Client: How does a nanobody hold a surface where leucine, valine and methionine sit among lysine, arginine and glutamate? It has to cover greasy side chains without stranding the charges beside them.

Consultant: That is the problem at this largely helical site on a bacterial HTH arsR-type domain-containing protein. All structures and binding effects here are computed, not measured.

Client: The target sequence is: MDIKNVKTLERVFKGVGNHNRIRILLLISEKPAITLDEIVKVMKANYYTIAEHVNRLKSAGLIIKKYQGRFVGHSLSPYGEKMVKILKGFIG

The starting nanobody, numbered sequentially rather than by an antibody scheme, is: QVQLVESGGGLVQAEGSLRLSCLVSGDISNTLFMGWYRQAPGKQREFVARIWADGSTEYADSVRGRFTISKDNSKKTLYLQMGSLQPEDTAVYYCRLVSALFYWGQGTQVTVSS

Mutations are always in the binder, and each design is compared with the parent, the best so far. In CDR1, N30 lies against target V42 and K44, and L32 against target K31, I34 and V42. With N30Q and L32D, is the predicted complex more or less stable?

Consultant: Far less stable, with no reliable pose predicted. Aspartate probably pays heavily to shed water against isoleucine and valine, but the longer glutamine could also contribute.

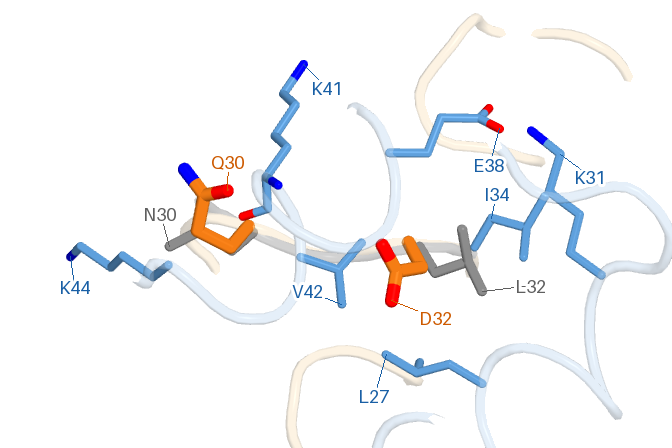
N30Q and L32D on the parent's pose near target K31, I34, V42 and K44, with old side chains gray, new ones orange and target residues blue. Only one of the repeated predictions is pictured each time, with dashes for its possible hydrogen bonds; the text follows the consensus of the predictions, so the two can differ.

Client: Binder N30 touches target V42 and K44, while F102 in CDR3 rests on target L26 and E30. Would N30R with F102L bind any differently?

Consultant: Yes, much more weakly in the prediction, which finds no convincing pose. Arginine may be repelled by target K44, and leucine lacks the ring's broad face. Either could be responsible.

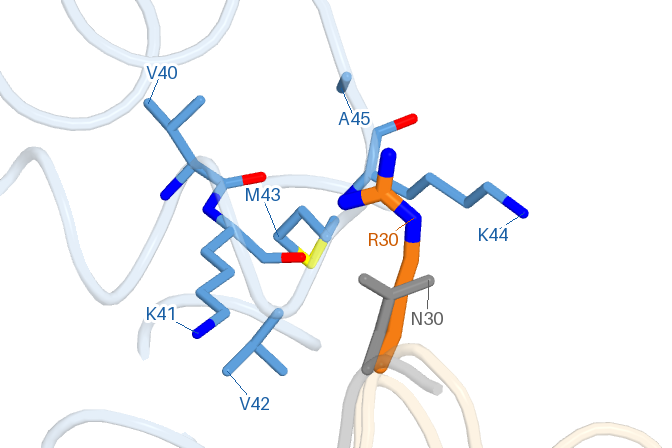
N30R on the parent's pose, beside target K41, V42 and K44.

Client: S99 in CDR3 only grazes target L27 and V42. Tell me if S99Y compromises binding.

Consultant: Yes, predicted binding is badly compromised, and no dependable pose emerges. A light contact need not mean spare room, and the ring is probably too large.

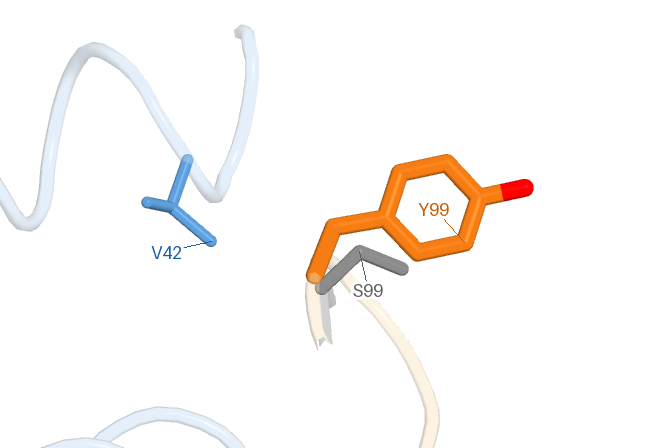
S99Y on the parent's pose, near target V42.

Client: D27 in CDR1 forms a salt bridge with target K44. Could D27G cost the binder some grip?

Consultant: Yes, the predicted grip loosens greatly, leaving the pose uncertain. Glycine removes the lysine's charge partner and may also make the loop too flexible.

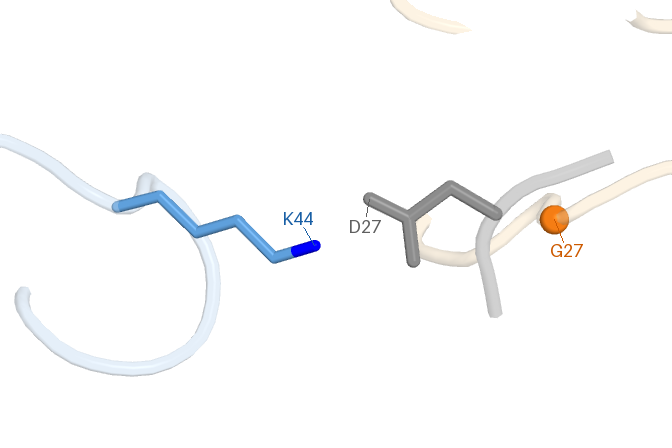
D27G beside target K44.

Client: Back to S99 and its light contact with target L27 and V42. Any binding penalty from S99T?

Consultant: None; the prediction is a bonus. T99 still only brushes those residues, but binder N30 gains a hydrogen bond to the backbone of target V42. The branched threonine may steady the loops without tyrosine's bulk. This design becomes the parent.

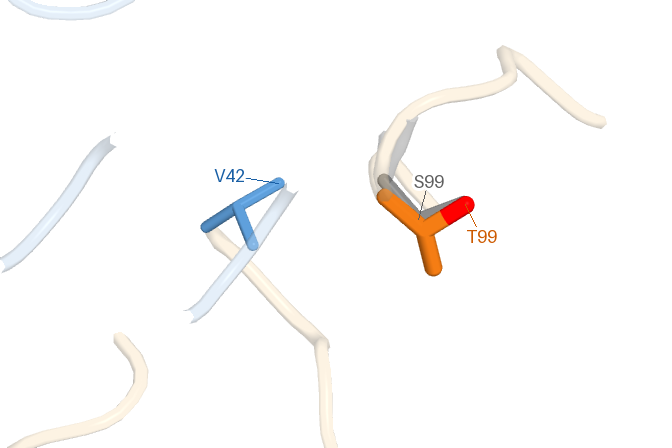
S99T near target V42.

Client: A53 in CDR2 has no lasting contact with the target. Does A53Y make a better or a worse binder?

Consultant: A better one, as modelled. Y53 hydrogen-bonds to target E38 and lies against E38 and K41. Tyrosine seems to span a gap alanine cannot, offering a hydroxyl to the carboxylate and a ring to the side chains' carbon stems. The parent now carries S99T and A53Y.

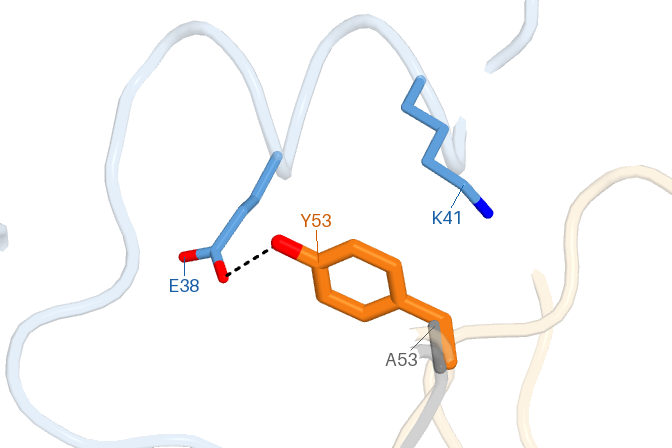
A53Y with target E38 and K41.

Client: S56, also in CDR2, makes no steady contact either. With S56G, would the complex be more or less stable?

Consultant: About equally stable, by the prediction. Glycine stays clear of the target too, so the serine apparently contributes little. The parent keeps S56.

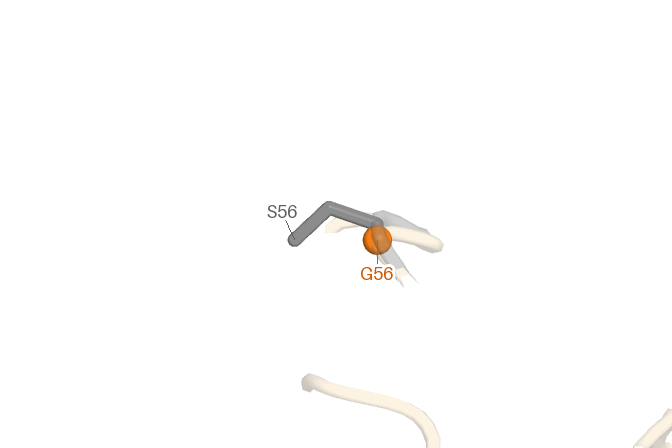
S56G, with no target residue close enough to draw.

Client: M34 in CDR1 has no regular target contact, and L101 in CDR3 just brushes target R23. Would M34L with L101D change binding?

Consultant: Yes, it is predicted to be stronger. D101 forms a salt bridge with target R23, L34 stays out of contact, and binder F102 leaves target E30. The charge pair is the likeliest reason, though an internal effect of L34 cannot be excluded. Both mutations join the parent.

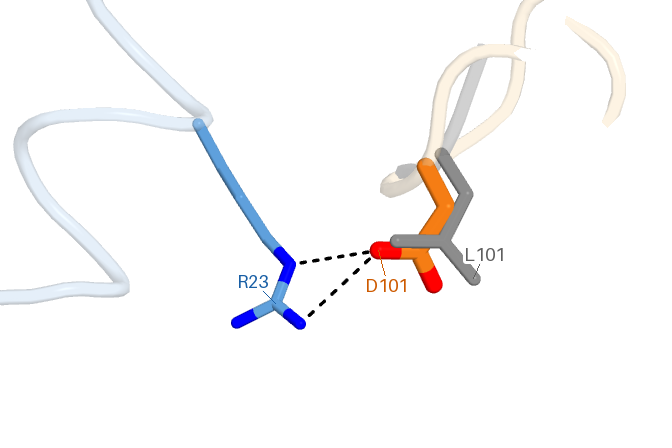
L101D beside target R23.

Client: F33 in CDR1 rests on target E30, and F102 now lies on target L26 and L27. Tell me if F33K with F102R compromises binding.

Consultant: Yes, severely, according to a prediction that gives no trustworthy pose. Lysine might seem a match for glutamate, but two rings disappear together, and arginine is probably a poor cover for leucines. Their effects cannot be separated.

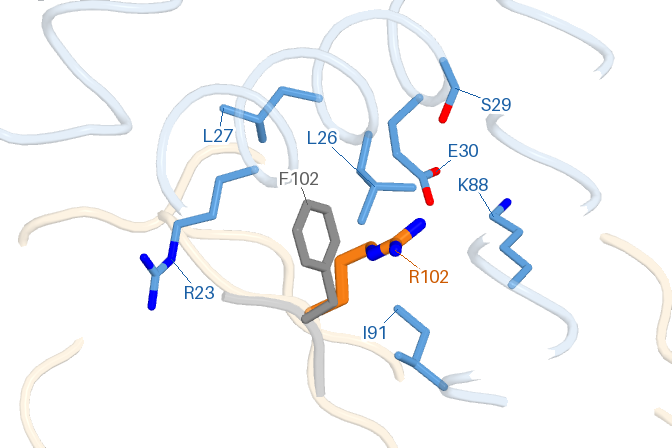
F102R on the parent's pose, near target R23, L26, L27 and E30.

Client: Y53 hydrogen-bonds to target E38 and presses against it, while V98 in CDR3 skims target L27 and E30. Could Y53L with V98I cost some grip?

Consultant: Yes, the modelled grip loosens sharply. L53 touches target E38 and K41 without a hydrogen bond, and I98 remains a glancing contact. Binder L32 picks up target L27, and F102 regains target E30. However, binder S29 loses its hydrogen bond to target K44, and N30 loses both its bond and its packing with target V42. The added greasy contact apparently cannot replace those polar links, though either mutation could be disturbing CDR1.

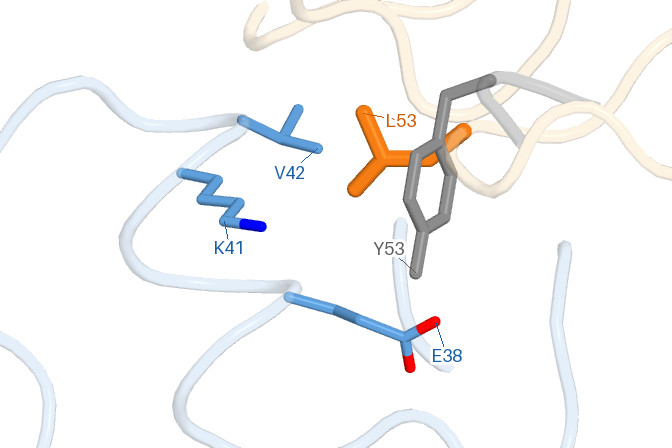
Y53L with target E38, K41 and V42.

Client: W52 in CDR2 lies against target K31. Any binding penalty from W52H?

Consultant: Yes, a large predicted penalty. H52 still touches K31, and binder F102 adds contact with target E30, so the contacts do not explain it. Perhaps tryptophan's broader ring covers the lysine better or supports the loop.

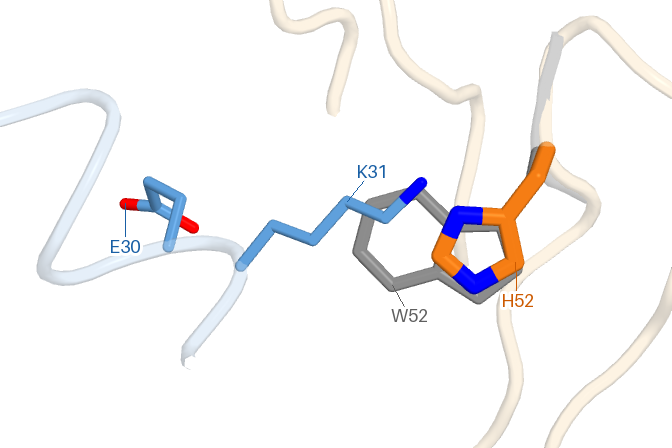
W52H near target E30 and K31.

Client: Y53 bonds to target E38. A100 in CDR3 touches target M43 and hydrogen-bonds through its backbone to target R23. Do Y53K and A100L make a better or a worse binder?

Consultant: A far worse one, in the prediction, and the pose changes. K53 forms a salt bridge with target E30 instead of engaging E38. L100 keeps the backbone bond but lies on target R23, L26 and L27, away from M43. The new contacts seem to come at the expense of the overall fit.

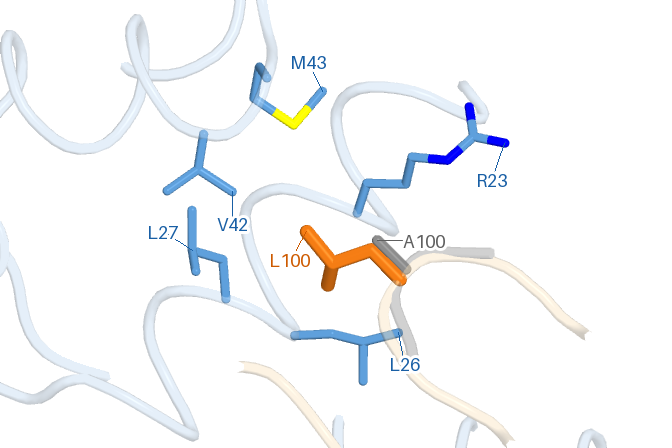
A100L with the old binder laid onto the new pose, among target R23, L26, L27 and M43.

Client: Binder N30 bonds to the backbone of target V42 and touches V42 and K44, while Y53 holds target E38. With N30D and Y53V, is the complex more or less stable?

Consultant: Much less stable as computed, with no settled pose. Aspartate lacks asparagine's side-chain hydrogen-bond donor, and valine has neither tyrosine's reach nor its hydroxyl. Both losses may matter, despite the positive K44 nearby.

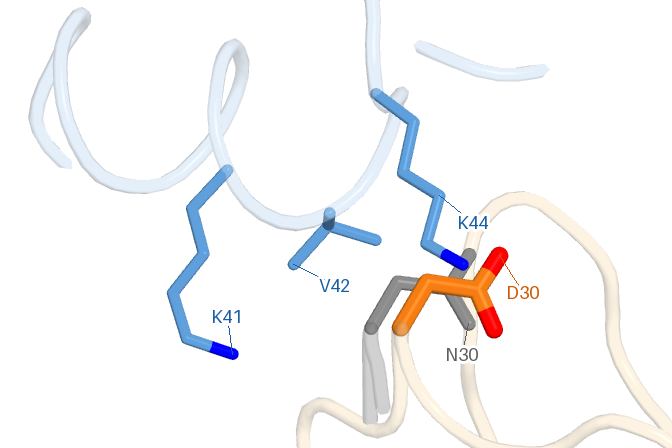
N30D on the parent's pose, near target K41, V42 and K44.

Client: D101 pairs with target R23, and F102 covers target L26 and L27. Would D101G with F102H bind any differently?

Consultant: Yes, far more weakly, the prediction says. G101 hardly reaches R23, and H102 lies on target L26 and E30. Binder S29, N30 and T31 also lose their hydrogen bonds to target K44, V42 and K41, respectively. Removing the salt bridge while making the ring more polar seems to unsettle CDR1 as well.

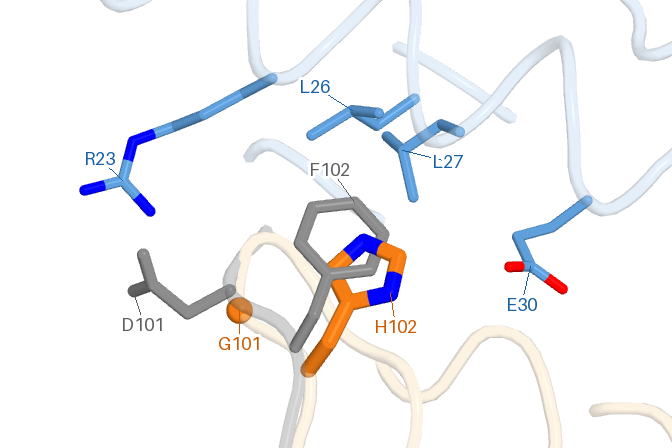
D101G and F102H with target R23, L26, L27 and E30.

Client: V98 lightly touches target L27 and E30. Tell me if V98R compromises binding.

Consultant: Yes, predicted binding suffers greatly. R98 gains a salt bridge to target E30, but binder L32 leaves target I34, F102 leaves target L27, and A100 loses its backbone bond to target R23. The long arginine probably displaces its neighbours to reach a glutamate that binder R96 already pairs with.

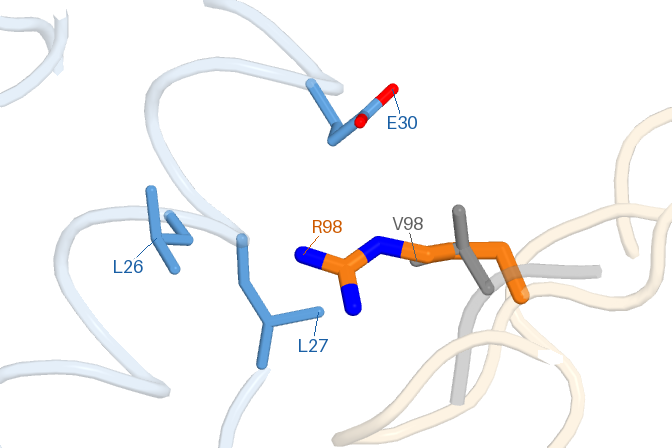
V98R near target L26, L27 and E30.

Client: A100 touches target M43, with its backbone bonded to target R23. Could A100L alone cost some grip?

Consultant: Yes, the predicted grip loosens, though less than with Y53K alongside it, suggesting that the lysine adds its own cost. L100 keeps both contacts and also presses on R23. No lost contact explains the decline, but leucine may crowd this spot.

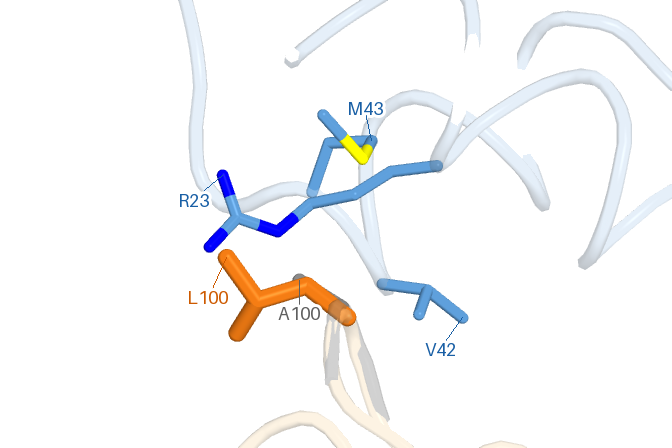
A100L with target R23, V42 and M43.

Client: Which design is best overall?

Consultant: The one carrying M34L, A53Y, S99T and L101D. It has a confidently modelled interface and is predicted to bind far better than the starting nanobody.

Its sequence is: QVQLVESGGGLVQAEGSLRLSCLVSGDISNTLFLGWYRQAPGKQREFVARIWYDGSTEYADSVRGRFTISKDNSKKTLYLQMGSLQPEDTAVYYCRLVTADFYWGQGTQVTVSS

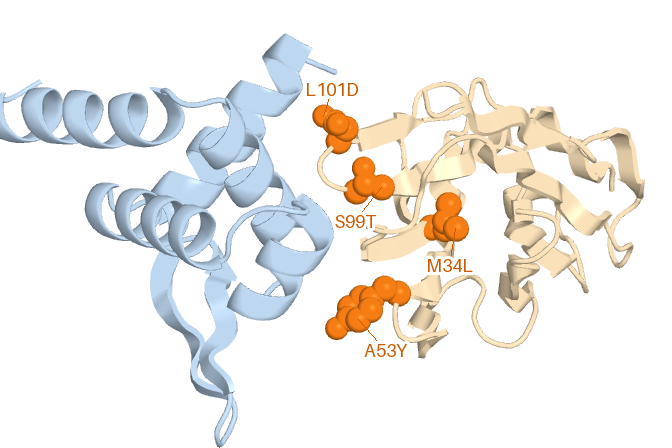
The final complex, with the target pale blue, the binder pale orange and side chains that differ from the start as orange spheres.

Client: What does this target want from a binder?

Consultant: The predictions favor nonpolar cover bordered by well-placed polar partners. Binder L32 covers target K31, I34 and V42, and F102 covers target L26 and L27. The rings of binder F33 and W52 lie on target E30 and K31. Around them, binder D27 pairs with target K44, D101 with target R23, and R96 with target E30. Tyrosine at binder 53 supplies reach and a hydroxyl for target E38, while binder S29, N30 and T31 hydrogen-bond to the stretch around target V42.

In CDR3 they favor compact side chains: valine at 98, threonine at 99 and alanine at 100. They disfavor extra bulk there, a smaller ring at 52, glycine at 27, and new salt bridges that disrupt existing packing. Charges at binder 32 or 102 also look best avoided, although the evidence for 30, 32, 33, 101 and 102 comes only from paired mutations.